# Designing a minibinder for a DUF4178 protein

How do you grip a surface where broad aromatic rings sit among charged side chains and exposed backbone? The rings offer nonpolar packing, but polar groups need new partners when a binder displaces their water. This is the problem posed by a site, made mostly of loops, on a DUF4178 domain-containing protein from Bacteroidota.

Target sequence: MKEKKRYEILESLPAYGPMYIPVTGDDEPFFSEGFAIRFYQSDGNEWVANFKPGWTNFKGVFDLRDSQNMLVIAGGTCYLMNPDQTKPISVFGSGYVDSISNLDGRLILQDQVDLTIMETNGEYCYSERISWDGMKDLKLENNVVIGLSYDPMNEEDQWVEFTYNIDSKLLTGGSYNRYKIEKKPWWRIG

The starting binder has 65 residues and three helices: MSERAEEIMDELAEYFSRTQMRMLYALLKAATPEQLDAIFAFYRSMTSRPEVHKLLDDLEAEMKQ

Computed backbone of the complex, before any changes:
Amino acid sequence: MKEKKRYEILESLPAYGPMYIPVTGDDEPFFSEGFAIRFYQSDGNEWVANFKPGWTNFKGVFDLRDSQNMLVIAGGTCYLMNPDQTKPISVFGSGYVDSISNLDGRLILQDQVDLTIMETNGEYCYSERISWDGMKDLKLENNVVIGLSYDPMNEEDQWVEFTYNIDSKLLTGGSYNRYKIEKKPWWRIG
Amino acid sequence: MSERAEEIMDELAEYFSRTQMRMLYALLKAATPEQLDAIFAFYRSMTSRPEVHKLLDDLEAEMKQ
């Protein structure tokens, strides 16, 4: 017997019918159209969530293999959701631009400077800082993330390879570590 | 910018991109008091880490003194 459908991604908020419920990290009202999802609850009821987006255009829904929960990413903001409740279990991030799933169902979430590794039970941790300003061309081989990180201080070779093992948490390469011991106030202009 | 504010900027620098930190510095140098609220609201919206929110709160307090 196949499992019942638990959600449906909507292209827009319903024009008629039951009111949608805004889902935000701070319980503030949200009246714009965000990432709209219809949830089907275990008791047979349903509701429509309007997720407040973050600062990117990345969105999706990811079932968590070892829990009754799912991760909703709305414009780069992550909401850990149980559809039987209208409030998120947790809310984090605002700038995620992509994700990779491994064979076990763990998620690697890509930010501008580091990675977030979400376990199948919904717990997550951050990697150490990898990049000064962005990462690209990420791929996963045997739980090792391989990609390019931006080095704004090297005019000849600005994209520097890194690897990050999501089990051992070992980082090799990466653009941030090349200059970690340089003068601290690098953020000062002028 | 006070010495305390610069110490906080150094701590914040671990959590934001180089571009974001340089933008923050430039904004704070030019900000009117009314603009400070908007600047800090924008930077708080970039992260959910409570330790970073505390640093931003502390920096905001320094900038308003």

All structures and binding outcomes here are computed, and none has been checked by experiment. Each round makes one or more replacements in the best design so far, and only predicted improvements are carried forward.

## 1. A13N, E14D and R22F

Does binding survive A13N, E14D and R22F intact? Yes, predicted binding is about the same, so the starting design stays.

In helix 1, binder N13 packs against target W187 instead of W186, while binder D14 keeps the hydrogen bond to target Y176 but loses the one to R129. In helix 2, binder F22 trades target W187 and I189 for W186. These shifts may roughly cancel.

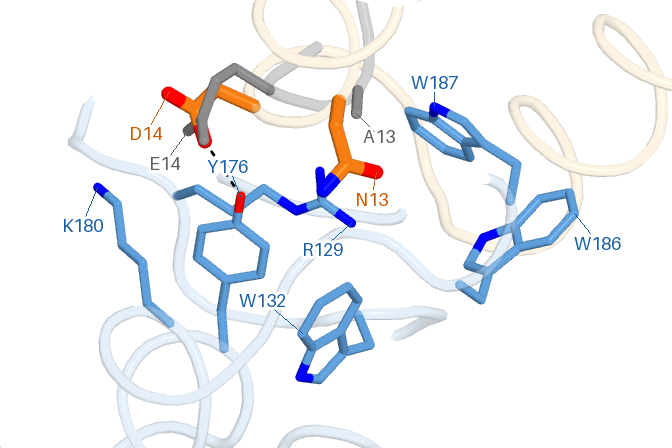
A13N and E14D near target R129, Y176, W186 and W187, with old side chains gray, new ones orange and target residues blue. Here and below, any dashes link polar atoms that lie close in one sampled model; the discussion ignores those that don't recur across predictions.

## 2. R18Y

Does the binder attach better after R18Y? Yes, it is predicted to, and Y18 is carried forward.

At the start of helix 2, tyrosine keeps arginine's backbone hydrogen bond with target W132 and its packing against W132, P152 and W186. It loses a hydrogen bond to target D133 but now rests against D133 and M153. A broad ring probably fills this largely nonpolar patch better than a flexible, charged chain.

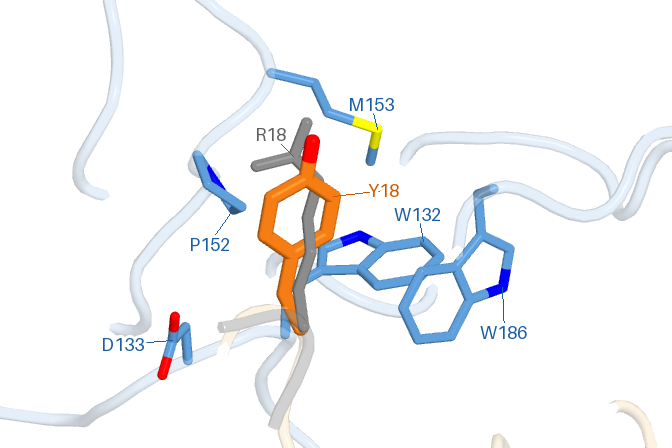
R18Y among target W132, D133, P152, M153 and W186.

## 3. E6D, Y18V and S45Q

If your budget covers only improvements, does the combination of E6D, Y18V and S45Q qualify? It doesn't; predicted binding goes down.

Binder D6 preserves the salt bridge to target R188, but the small valine no longer reaches target P152 or M153. In helix 3, binder Q45 bonds to target G93 instead of S94, and binder S48 switches from target G93 to Y124. Either disturbance could explain the decline.

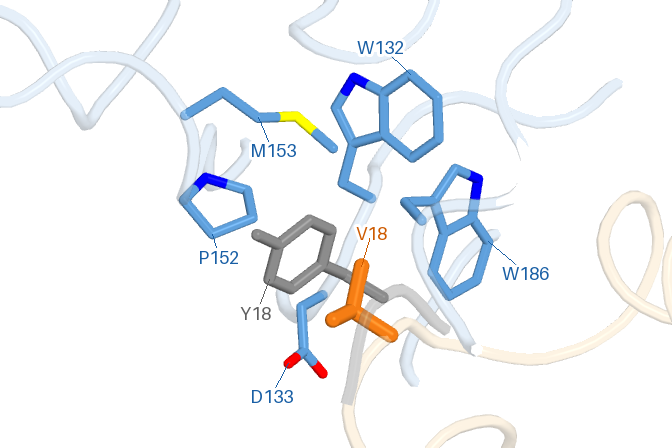
Y18V among target W132, D133, P152, M153 and W186.

## 4. M9H

True or false: does M9H strengthen binding? False; modelled binding gets weaker.

Binder M9, in helix 1, lies against target W187, whereas histidine finds no lasting contact. Binder E6 and A13 also lose their packing against target W187 and W186, respectively. The more polar, less pliable histidine seems a poor partner for this tryptophan.

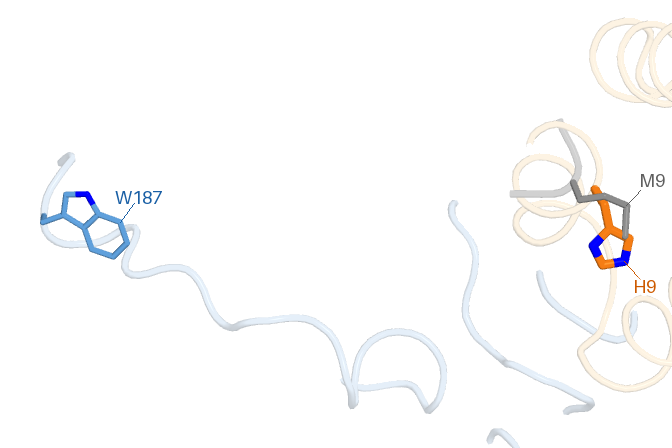
M9H beside target W187.

## 5. E14T

Does E14T improve or worsen binding? Neither; the prediction is neutral, and E14 stays.

Threonine gives up hydrogen bonding and packing with target Y176, which suggests that these contacts add little. The binder's backbone still bonds to target R129.

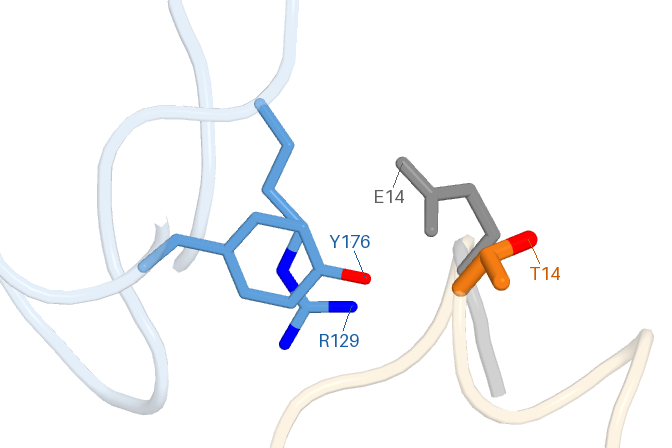
E14T beside target R129 and Y176.

## 6. S48T

Does binding come through S48T unharmed? Yes, and it is predicted to improve, so T48 joins the best design so far.

In the loop after helix 3, serine touches target F92 and hydrogen-bonds to the backbone of G93. Threonine does both and also packs against G93, while binder S45 gains a backbone hydrogen bond to target W55. The extra methyl group plausibly tightens the fit without sacrificing the hydroxyl.

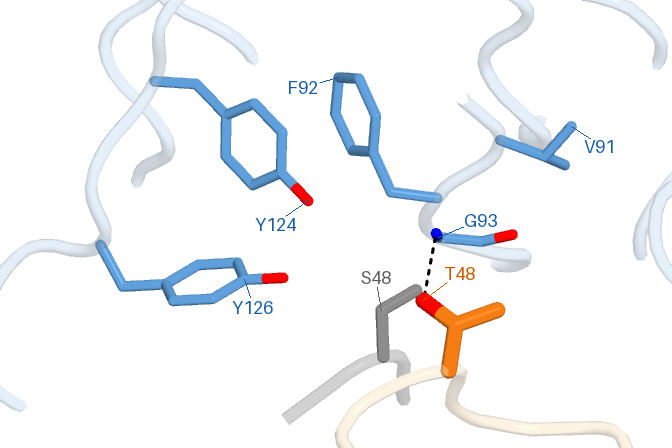
S48T near target V91, F92, G93, Y124 and Y126.

## 7. S45V

Would you say the binder attaches better after S45V? No, it is predicted to attach far less well.

Binder S45 packs against target W55 and hydrogen-bonds to it through both backbone and side chain. Valine retains only a backbone bond to target S94, and binder F42 also loses touch with the tryptophan. The missing hydroxyl, the branched bulk or both may be responsible.

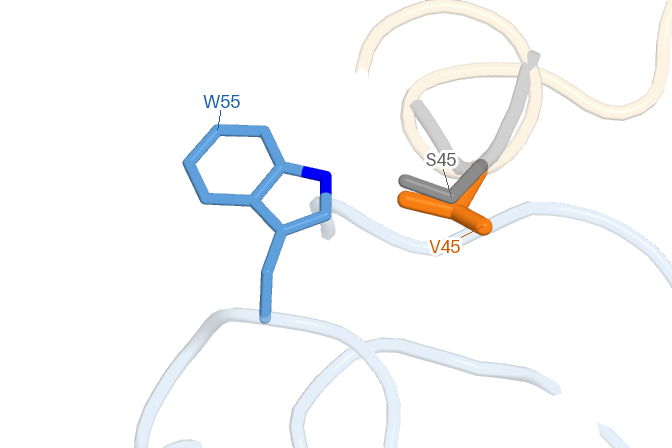
S45V beside target W55.

## 8. E6L, M9I and D10K

You can afford only variants that bind better, so does one with E6L, M9I and D10K qualify? It doesn't; computed binding is flat.

Binder L6 loses the packing with target W187 and the salt bridge to R188. Binder I9 and K10 still lie against that tryptophan, although position 10 no longer hydrogen-bonds to it. These polar links look dispensable, at least in this combination.

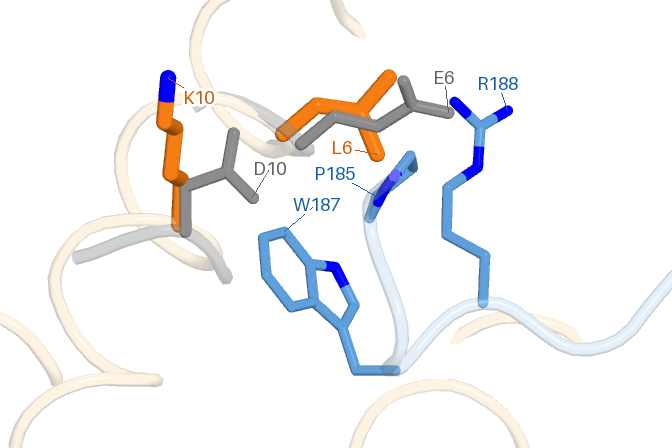
D10K and E6L near target P185, W187 and R188.

## 9. R49M

Is it true that R49M strengthens binding? No; predicted binding gets much weaker.

From the loop after helix 3, binder R49 forms a salt bridge with target D114 and leans against Y126. Methionine holds neither contact. A long side chain alone is apparently not enough, and the positive charge probably anchors this end of the interface.

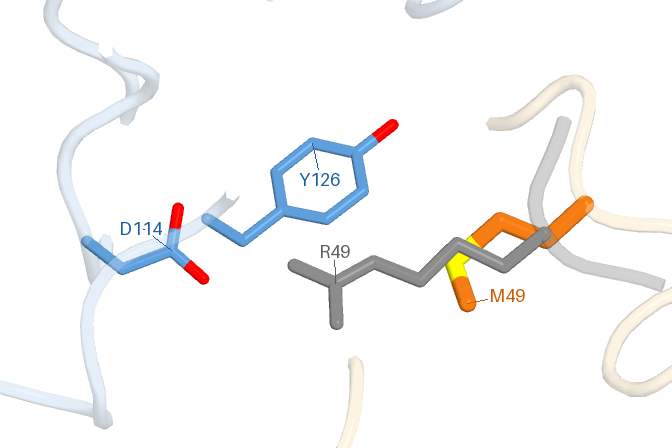
R49M beside target D114 and Y126.

## 10. Y18L, F42N and R49L

Do Y18L, F42N and R49L improve or worsen binding? They worsen it greatly in the prediction.

No reliable bound arrangement emerges, so the new contacts are unknown. The binder loses its ring beside target W132, its ring against target W55 and its charged partner for target D114 all at once, and the damage cannot be divided among them.

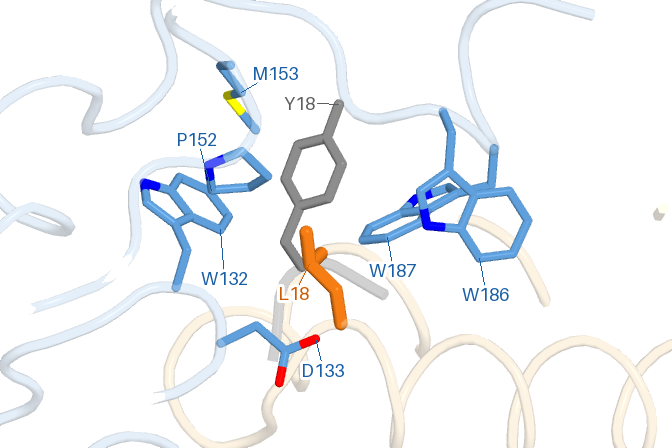
Y18L with target W132, D133, P152, M153, W186 and W187.

## 11. E14L

Does binding survive E14L? Yes, it is expected to remain about the same, and E14 stays.

Like threonine, leucine lets go of target Y176 and keeps the backbone bond to R129. A contact made through the backbone can often accommodate quite different side chains.

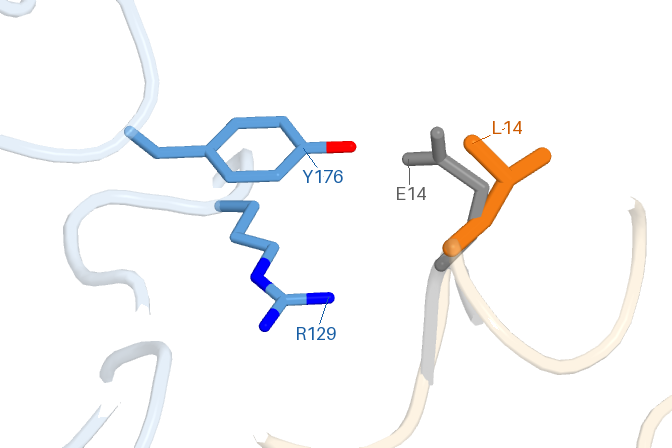
E14L beside target R129 and Y176.

## 12. D10S, E11K and F42M

Can you say whether the binder attaches better after D10S, E11K and F42M? Yes, modelled binding improves, and all three are carried forward.

In helix 1, binder S10 only grazes target W187, losing aspartate's hydrogen bond, and position 11 has no stable contact before or after. In helix 3, binder M42 takes over the packing against target W55, which binder M46 gains and S45 loses. Flexible methionine may let the helix settle better there, but no single replacement can be credited.

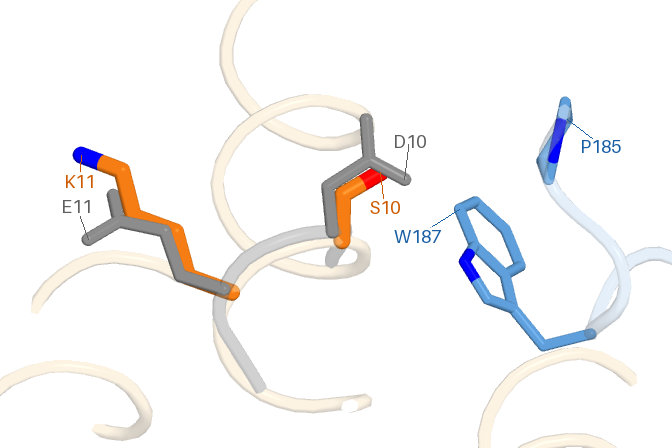
D10S and E11K near target P185 and W187.

## 13. S45V alongside M42

With M42 now in the binder, does S45V earn a place in a budget reserved for improvements? It doesn't; predicted binding drops sharply.

Position 45 again loses its hydrogen bonds to target W55, and binder M42 loses its packing there. A new backbone bond from binder T47 to target S94 does not compensate. The same result in two settings strengthens the case for serine.

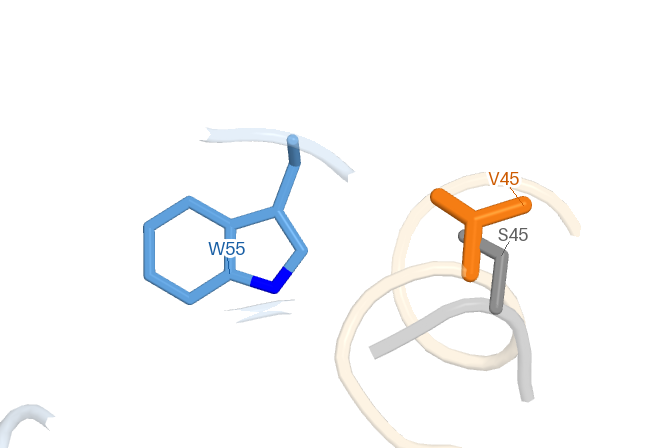
S45V next to target W55.

## 14. K29M, A38G and Y43F

True or false: do K29M, A38G and Y43F strengthen binding? False; computed binding is essentially unchanged, and none is kept.

Binder K29, in helix 2, only brushes target I189, and methionine makes no lasting contact. Binder positions 38 and 43, in helix 3, have no regular target partner either way, which probably explains the indifference.

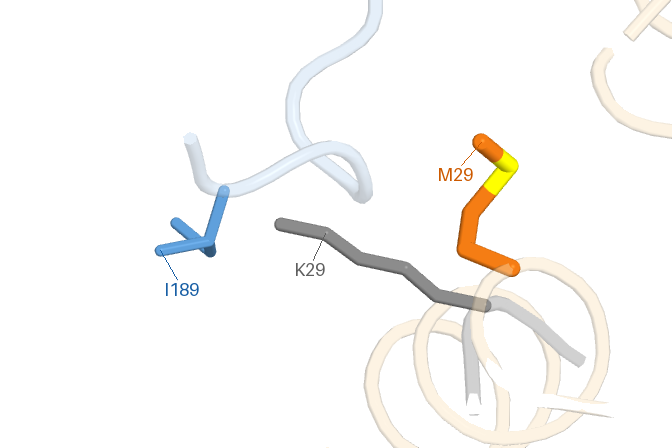
K29M near target I189.

## 15. K29M

Does K29M alone improve or worsen binding? Neither; it looks neutral in the model, so K29 stays.

Isolating this replacement suggests that lysine's faint contact with target I189 contributes little.

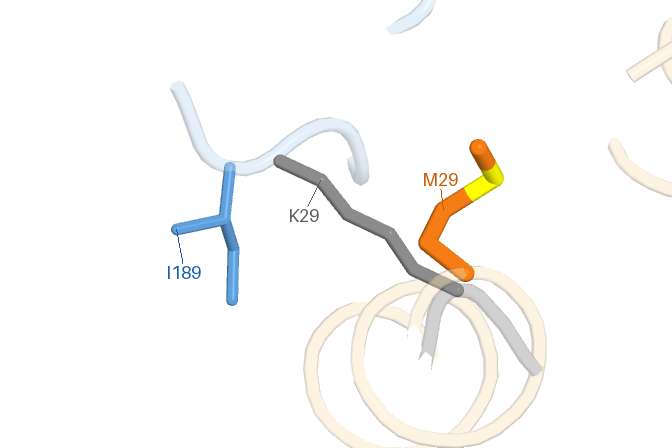
K29M with target I189.

## 16. A13K, Y18Q and R22D

Does binding withstand A13K, Y18Q and R22D? No, it is predicted to weaken severely.

The binder cannot be placed with confidence, leaving only the old contacts as clues. Lysine may crowd target W186 where alanine fits, glutamine lacks tyrosine's ring, and aspartate may be too short to cover target W187 and I189. Any of these could contribute.

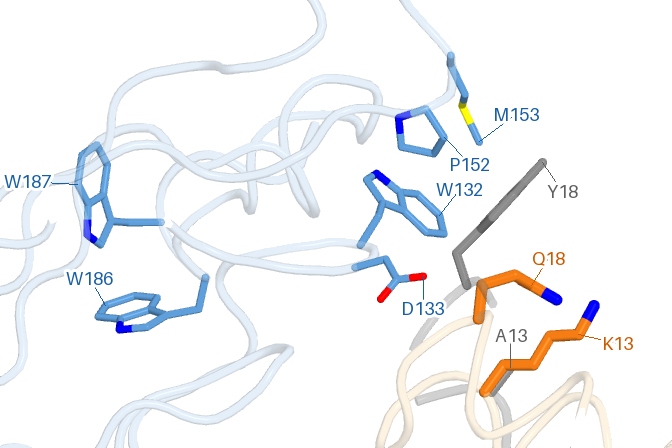
Y18Q and A13K with target W132, P152, M153, W186 and W187.

## 17. Y43F

Does the binder attach better after Y43F alone? No, it is predicted to attach about as before, and Y43 stays.

Neither ring makes steady contact with the target, so removing the hydroxyl appears to cost the interface nothing.

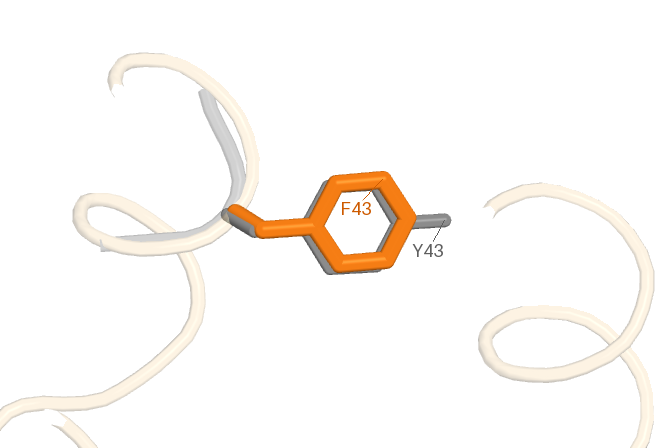
Y43F, with no target residue close enough to be drawn.

## What this target wants from a binder

The best design overall comes from round 12: MSERAEEIMSKLAEYFSYTQMRMLYALLKAATPEQLDAIFAMYRSMTTRPEVHKLLDDLEAEMKQ

It carries D10S, E11K, R18Y, F42M and S48T. Its interface is modelled with confidence, and its predicted binding is far better than the starting design's.

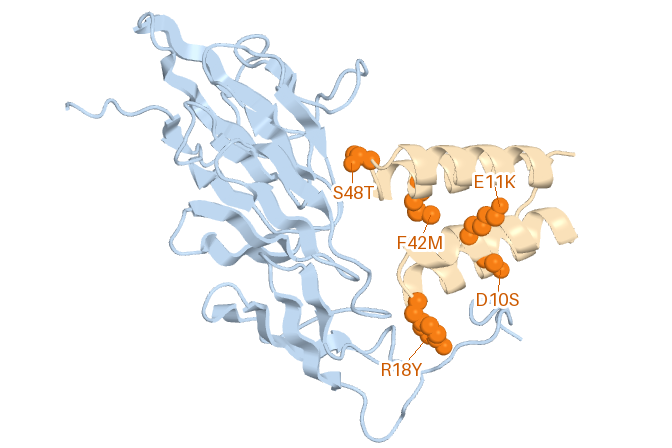
The whole final complex, with the target pale blue, the binder pale orange and side chains that differ from the start as orange spheres.

The predictions favor a binder that holds two patches. At the first, tyrosine at binder position 18 spreads across target W132, D133, P152, M153 and W186, flanked by hydrogen bonds to target R129 and D133. A nonpolar side chain at binder position 9 joins M21, R22 and Y25 in covering target W187.

At the second patch, they favor serine at binder position 45 to hydrogen-bond with target W55, with nonpolar packing from binder positions 42 and 46. Binder T48 fits against target F92 and G93, and binder R49 supplies the positive charge for target D114.

The replacements tried at binder positions 14, 29 and 43 make little predicted difference. The models argue against histidine at 9, valine at 45 and an uncharged residue at 49. Giving up the ring at 18 also looks risky, although every round that does so changes other positions too.